Client: The site I care about has a tryptophan on a loop, right beside a cysteine. The target is an alkyl hydroperoxide reductase subunit C/thiol specific antioxidant domain-containing protein from Flavobacteriaceae.

Its sequence is: MKKALIILFIFFQIFHSCKNSETDITESFEFAVYDNKPIFVDEYLYDKENKNGIKIRSNQTEWYLIDWNGNGIYNEIGIDYYGVKSPFKRRPILSLLEQSNMLNHNEVTYSIENKTGFKELNKTVFVPQNGISYISDFIPIELSDGNTINSDIFKDYDKTVIYYWATWCAPCVEKLEQVELNRKKLELQKVNFVPIYYGCSYGDVIKLNEKKGLNFNPIEVSNRSAISYQLAGLPETYVFDSNGKLIAEHFDVE

My starting minibinder, 86 residues long, is: MSKIEKFREIRLKMAKLALENLDENNEEVKKQFDELFKELLEIFKDDEEKYNFVKSYEDTGMKPYNPFAVLIFLRQFDDRFYEGRR

Backbone model:
């Protein structure tokens, strides 16, 4: 009788310690390395022998973790990388874990458990607010001139359209002509259309603008930011709301 | 090797050049791109549609070669003709 009670108590303690997180499917993923950072650029560049990246499904979200230094630990601050799959992007943007292993995504705060996934933190648990990393759909855009487009461009608009284009891209130019014809309509709709060229010269942009009567500020994305945004083709479109949340990857003038 | 296999091999070489050489005005890298581009044209010399698509890179004013613009162009080619990978 006493032995059975002790055995049951020990078993109960073991079960309590094992119920902390929902079990998730974990599989490896491949990535490329550029400028000492992980990127998704071109499948031919992925290191097929590096198994340090894992995907975890948890709470209807697909998470990406990279053990950057290969020590078997996936939640080291200042070392490891994380990402969350957006419903719109094929691959997530990979970000350095900077401040803590606590992340806020869609108003839910999680802790990153080494390899075992993401534990949702109860609202009644005290979490210092300055120790939480907030996941953003928007990464600041470095321009080739060294200037940066930050999230402050979203504030006064219902939609901000980041539109990557080049002078040699006929569908890109057709969209710019459509937007030019509809500037007043878009202003009334509180749409901020931000064309950013890549892969062509400033001189060619100026010549095209003059020829077609286009009045867009000629700004060029840097190679580093084009890689970070994982540009895969042109045109490439990202539509953000006033809070910088990605809401679409296409834009038509209504 | 099939034409698609030759194309993707050259695309891989160009991708490695691009990621390893982001410096502007690197004439040796530009020469290597030029040679690889000539190989692409040779692959498709007997296929007018594909040859003209690859050739159009020069006709659209994309020179001098921007490393990532070349990769984007080659991905568009692969997607159009071979339903390529992303």
């Amino acid at each position: 009788m006493k032995k059975a009670l002790i055995i049951l108590f020990i078993f109960f303690q073991i079960f309590h310690s094992c119920k902390n997180s929902e079990t998730d499917i974990t599989e490896s993923f491949e990535f490329a390395v550029y400028d000492n950072k992980p990127i998704f650029v071109d499948e031919y560049l992925y290191d097929k022998e590096n198994k340090n990246g894992i995907k975890i499904r948890s709470n209807q979200t697909e998470w990406y973790l990279i053990d950057w230094n290969g020590n078997g630990i996936y939640n080291e601050i200042g070392i490891d990388y994380y990402g969350v799959k957006s419903p719109f992007k094929r691959r997530p943007i990979l970000s350095l874990l900077e401040q803590s292993n606590m992340l806020n995504h869609n108003e839910v705060t999680y802790s990153i458990e080494n390899k075992t996934g993401f534990k949702e933190l109860n609202k009644t648990v005290f979490v210092p607010q300055n120790g939480i990393s907030y996941i953003s759909d928007f990464i600041p855009i470095e321009l080739s001139d060294g200037n940066t487009i930050n999230s402050d461009i979203f504030k006064d608009y219902d939609k901000t359209v980041i539109y990557y284009w080049a002078t040699w891209c006929a569908p890109c130019v057709e969209k710019l002509e459509q937007v030019e014809l509809n500037r007043k309509k878009l202003e009334l709709q509180k749409v901020n259309f931000v064309p950013i060229y890549y892969g062509c010269s400033y001189g060619d942009v100026i010549k095209l603008n003059e020829k077609k009567g286009l009045n867009f500020n000629p700004i060029e994305v840097s190679n580093r930011s084009a890689i970070s945004y994982q540009l895969a083709g042109l045109p490439e479109t990202y539509v953000f709301d006033s809070n910088g949340k990605l809401i679409a990857e296409h834009f038509d003038v209504e | 090797m099939s034409k698609i296999e030759k194309f993707r091999e050259i695309r891989l070489k160009m991708a490695k050049l691009a990621l390893e050489n982001l410096d502007e005005n690197n004439e040796e890298v530009k020469k290597q791109f030029d040679e690889l581009f000539k190989e692409l044209l040779e692959i498709f010399k007997d296929d007018e549609e594909k040859y003209n698509f690859v050739k159009s890179y020069e006709d659209t004013g994309m020179k001098p070669y921007n490393p990532f613009a070349v990769l984007i162009f080659l991905r568009q080619f692969d997607d159009r003709f071979y339903e390529g990978r992303r």

Consultant: Every structure and binding effect we discuss is computed, not measured.

Client: If R86I were the only difference from the starting design, would binding remain the same?

Consultant: No, it is predicted to decrease. Arg86, at the binder's tail, only grazes the target's Glu43 and Arg90. Isoleucine may suit those charged surroundings poorly, but this candidate has no reliable pose to confirm that.

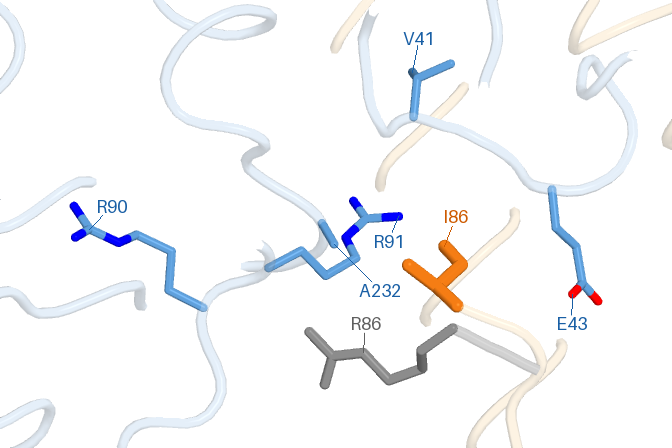
R86I near the target's Glu43, Arg90 and Arg91, with the old side chain gray, the new one orange and target residues blue. Only one of the repeated predictions is pictured each time, with dashes for its possible hydrogen bonds; the text counts only contacts that most of the models share.

Client: Would N66E with R85V be expected to raise or lower binding?

Consultant: Lower it, most likely. Both are binder loop positions. Asn66 rests against the target's Gly199, while Arg85 forms a salt bridge with its Glu43 and a hydrogen bond to its Tyr44. Valine's side chain can make neither bond, a plausible cost, though the new contacts are uncertain and either mutation could be responsible.

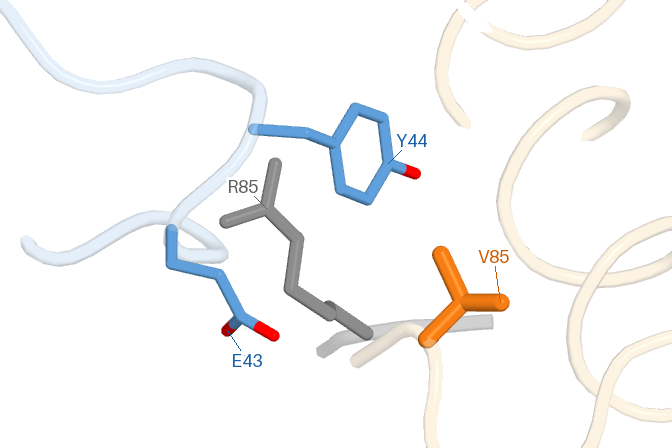
R85V beside the target's Glu43 and Tyr44.

Client: Quick sanity check on L22M: gain, loss, or wash?

Consultant: A predicted wash, so leucine stays. Leu22, in a binder loop, leans on the target's Tyr34. Methionine is hydrophobic and similar in size, so it may serve equally well, although its placement is unresolved.

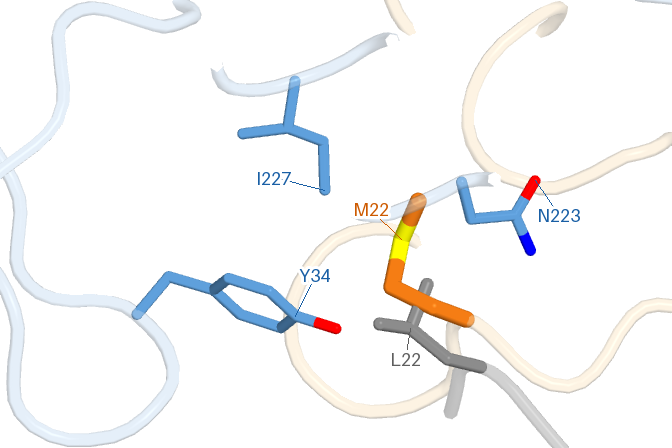
L22M with the target's Tyr34, Asn223 and Ile227.

Client: For R8H, which direction does binding move?

Consultant: Downward, in the prediction. Arg8, on the binder's first helix, lies against the target's Tyr44. Histidine is shorter and may not reach that ring, but there is no dependable pose to check.

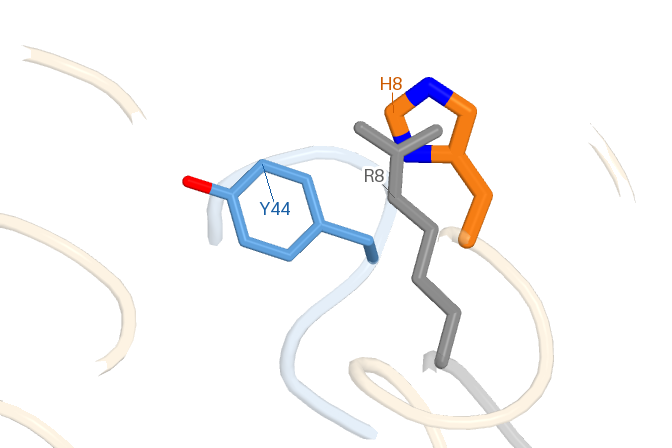
R8H next to the target's Tyr44.

Client: With R8L instead, would binding stay the same?

Consultant: No, it is expected to decrease too, again without a clear binding geometry. Since neither histidine nor leucine substitutes, I infer that arginine's length or charge matters near the target's Tyr44.

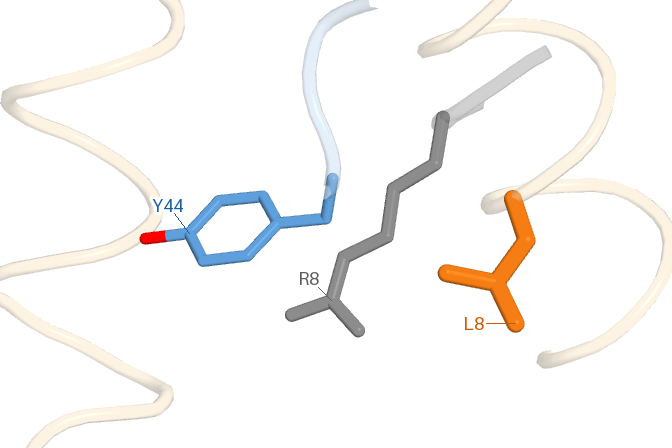
R8L next to the target's Tyr44.

Client: Relative to the running best, would M62W with A69L raise or lower binding?

Consultant: Lower it, the predictions say, so the starting design stands. The binder's loop residue Met62 touches the target's Trp168, and Ala69, on its fourth helix, meets the target's Gly199. Both mutations add bulk, so crowding is possible, but the new arrangement is unknown.

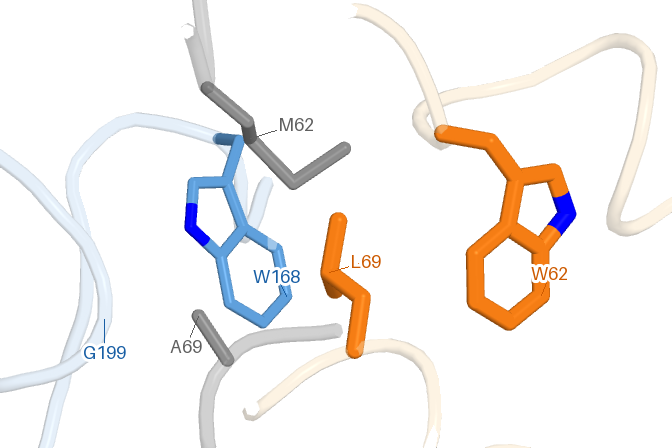
A69L and M62W with the target's Trp168 and Gly199.

Client: And F53Y: gain, loss, or wash?

Consultant: A large predicted gain, making this the running best. Phe53, on the binder's third helix, has no consistent target contact. Tyr53 brushes the target's Trp168, Cys169, Ala170 and Pro171, while the binder's Ala69 leaves the target's Gly199. Such light contacts hardly explain so large a gain. Tyrosine keeps the ring and adds a hydroxyl, which may offer the target's backbone a polar partner and help settle the binder.

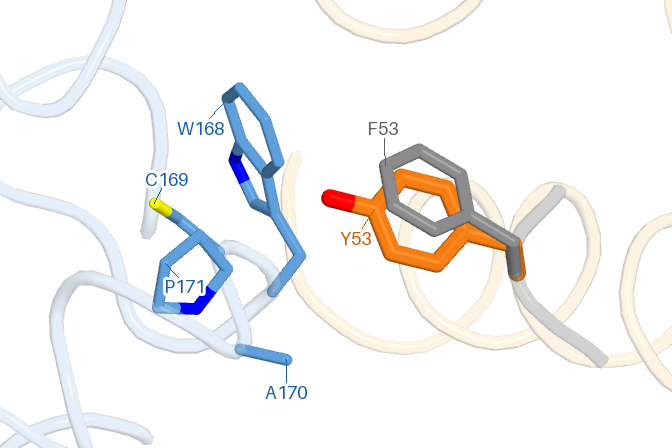
F53Y, with the old binder laid onto the new pose, beside the target's Trp168, Cys169, Ala170 and Pro171.

Client: From there, which way does binding go with Y53W, N66V and I72S?

Consultant: Sharply downward, as modelled. In the running best, the binder's Asn66 hydrogen-bonds to the target's Tyr198, and Ile72, on the fourth helix, nestles among the target's Tyr198, Leu231, Ala232, Gly233 and Leu234. Serine would probably underfill that hydrophobic patch, valine cannot keep the hydrogen bond, and tryptophan removes Tyr53's hydroxyl. No trustworthy pose emerges, and the effects cannot be separated.

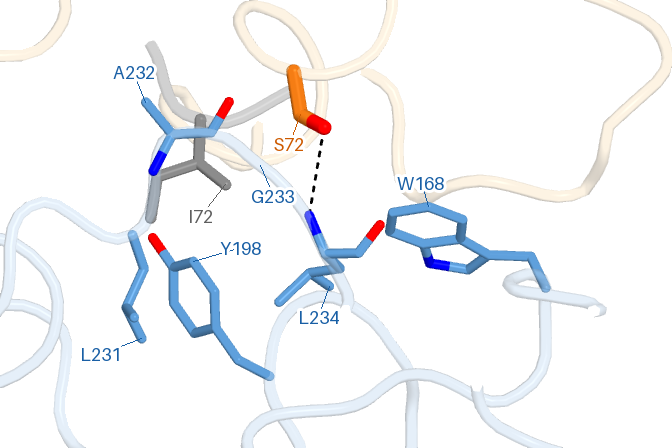
I72S among the target's Tyr198, Leu231, Ala232, Gly233 and Leu234.

Client: If I72Q, F73Y and R75T were the only differences from the running best, would binding hold steady?

Consultant: No, it is predicted to fall steeply. All sit on the binder's fourth helix. Phe73 presses on the target's Trp168. Arg75 pairs with the target's Asp42 and hydrogen-bonds to its Ala232 backbone, despite lying near its positive Arg91. The replacements cannot be placed reliably, but threonine forfeits the salt bridge and glutamine puts a polar group at a hydrophobic position; either could hurt, as could the added hydroxyl.

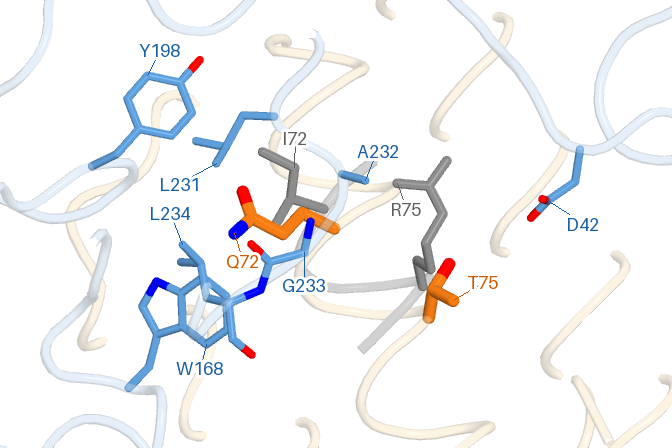
I72Q and R75T, laid onto the earlier design's pose, with the target's Asp42, Tyr198, Leu231 and Ala232.

Client: Would R11W, K16F and A69Y be expected to raise or lower binding?

Consultant: Lower it greatly, most likely. On the binder's first helix, Arg11 forms a salt bridge with the target's Asp42 and Lys16 skims its Leu45. The binder's Ala69 now sits against the target's Tyr198. Large aromatics remove that charge pair and may crowd the interface, though the resulting geometry is unsettled.

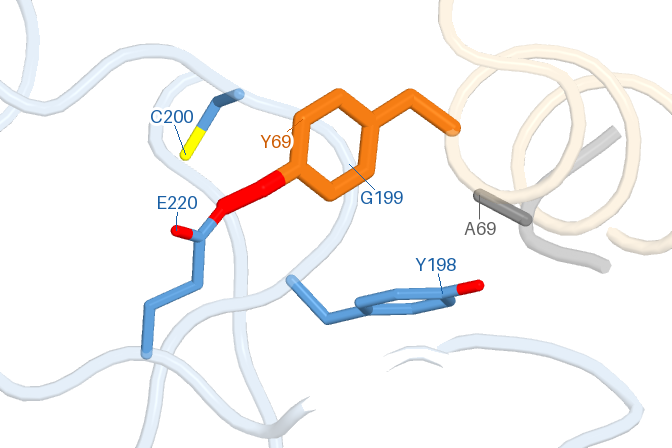
A69Y near the target's Tyr198, Gly199, Cys200 and Glu220.

Client: Quick check on K16Y with I72A: gain, loss, or wash?

Consultant: A large predicted loss, with no convincing pose. The binder's Lys16 is peripheral, so I suspect the shrinking of Ile72, which would uncover the patch around the target's Tyr198 and Leu231. Serine, glutamine and alanine there all accompany large losses, but always alongside other mutations.

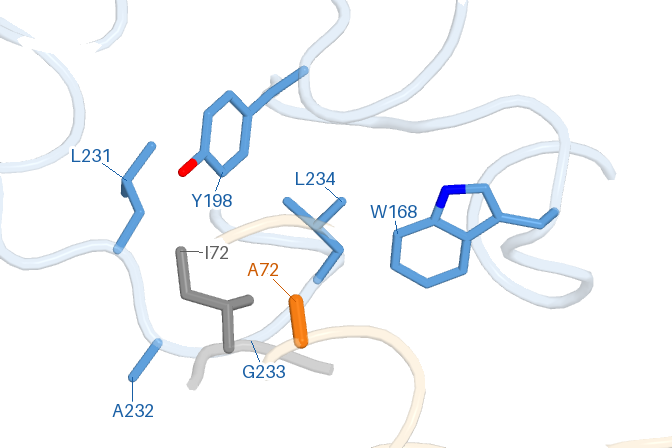
I72A facing the target's Tyr198, Leu231 and Leu234.

Client: For L12A with F68Y, what is the direction of any change?

Consultant: Upward: predicted binding improves, and both mutations join the running best. On the binder's first helix, Leu12 contacts the target's Leu45, whereas Ala12 meets its Tyr46. On the fourth, Phe68 lies against the target's Tyr34, Tyr198, Ala226 and Ile227. Tyr68 keeps the Tyr198 and Ile227 contacts and hydrogen-bonds to the target's Leu231 backbone. That bond may anchor the ring, though neither mutation is tested alone. The gain comes despite the binder's Arg75 nearing the target's like-charged Arg90.

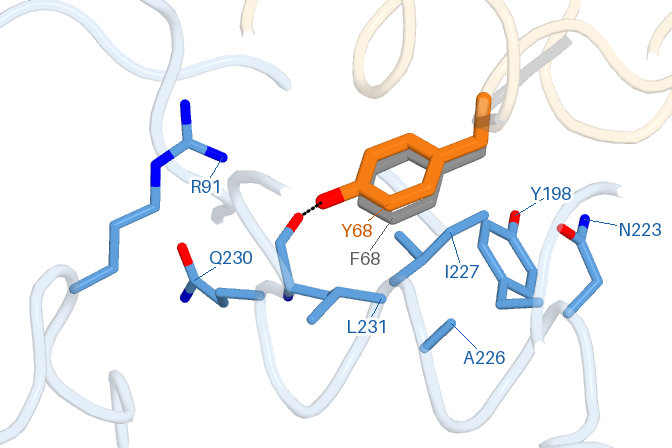
F68Y among the target's Tyr198, Ala226, Ile227 and Leu231.

Client: Add L19I, Y57F and P64K to that. Would binding remain the same?

Consultant: No, it is predicted to increase, and this candidate becomes the running best. On the binder's first helix, Leu19 touches the target's Val41 and Leu45; Ile19 instead meets its Ala32 and Tyr46. Third-helix position 57 rests on the target's Trp168 with either ring, and loop position 64 has no steady contact before or after.

Next door, however, the binder's Lys63 gains contact with the target's Gly199 and Cys200 and a salt bridge to its Glu220, while the binder's Asn66 loses its bond to the target's Tyr198. Removing proline may let the loop rearrange, but the credit belongs to the set.

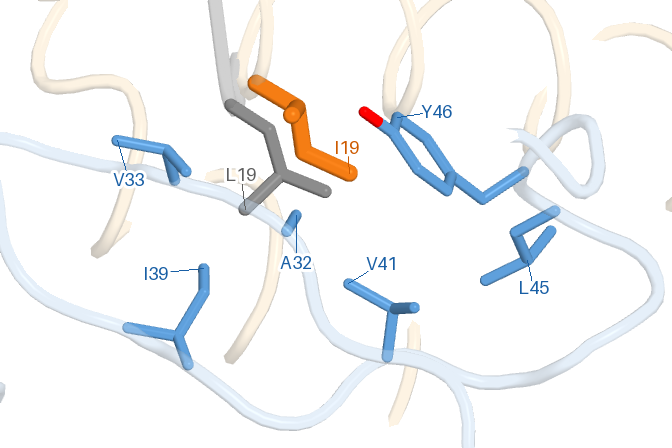
L19I with the target's Ala32, Val41, Leu45 and Tyr46.

Client: Relative to the running best, would T60Q raise or lower binding?

Consultant: Neither; predicted binding is about unchanged, so threonine stays. Thr60, on the binder's third helix, touches the target's Cys200, whereas Gln60 hydrogen-bonds to its Thr167 and lies on its Trp168. The binder's Lys63 and Lys64 gain salt bridges to the target's Asp204 and Glu220 respectively, and Asn66 regains its bond to the target's Tyr198. But Tyr53 loses a hydrogen bond to the target's Ala170 backbone, and Lys63 leaves the target's Gly199 and Cys200. The trades appear to cancel.

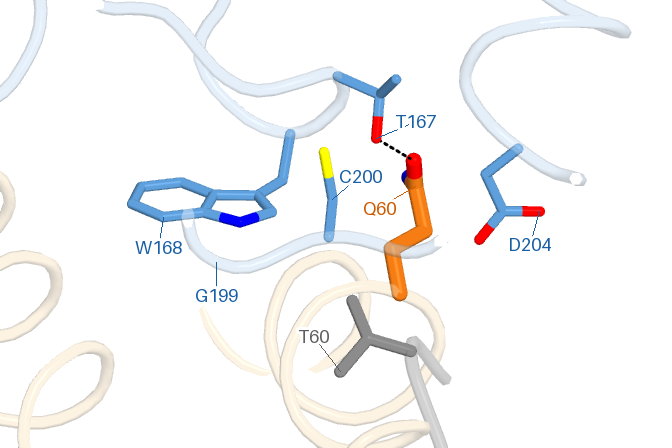
T60Q near the target's Thr167, Trp168 and Cys200.

Client: I19W, T60S and F73N together: gain, loss, or wash?

Consultant: A heavy loss in the prediction, with no clear placement. Tryptophan may be too large for Ile19's spot by the target's Ala32 and Tyr46. Serine trims the side chain touching the target's Cys200, and asparagine removes an aromatic partner of its Trp168. Any could contribute.

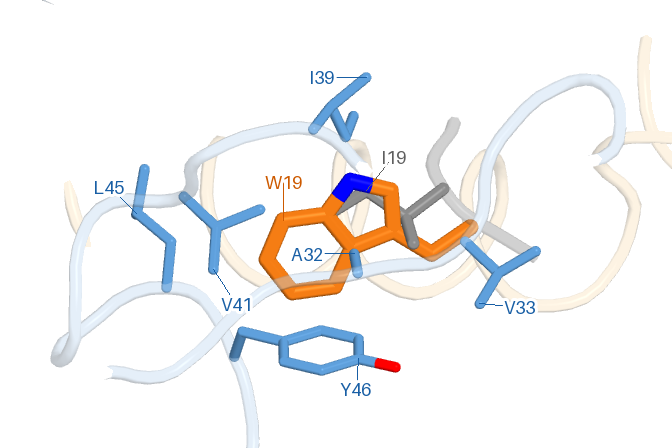
I19W, laid onto the earlier design's pose, by the target's Ala32, Val41, Leu45 and Tyr46.

Client: Which design comes out best overall?

Consultant: The one carrying L12A, L19I, F53Y, Y57F, P64K and F68Y. It is predicted to bind far better than the start, with a confidently modelled interface.

Its sequence is: MSKIEKFREIRAKMAKLAIENLDENNEEVKKQFDELFKELLEIFKDDEEKYNYVKSFEDTGMKKYNPYAVLIFLRQFDDRFYEGRR

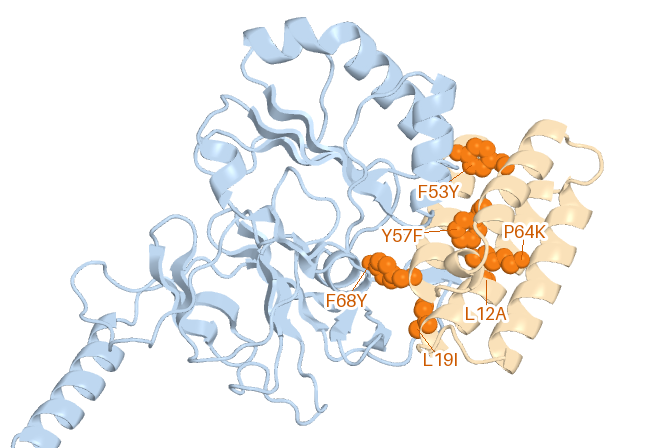
The whole final complex, with the target pale blue, the binder pale orange and side chains that differ from the start as orange spheres.

Client: So what does this target want from a binder?

Consultant: The predictions favor tyrosines whose hydroxyls can reach its backbone. In the final design, Tyr53, the only mutation to give a gain alone, bonds to the backbone of the target's Trp168 and Ala170, and Tyr68 to that of its Leu231.

They also favor hydrophobic cover: the binder's Phe57 and Phe73 against the target's Trp168, Ile72 on the target's Tyr198 and Leu231 patch, and Ile19 by the target's Ala32 and Tyr46. Positive side chains complete the interface, with the binder's Arg11 and Arg75 pairing with the target's Asp42, and Lys63 with the target's Glu220.

They disfavor small or polar residues at binder position 72, bulk at 69 or 19, and replacing Phe73 or the arginines near the interface. Most of those warnings come from combined mutations, so they are less certain for any single position.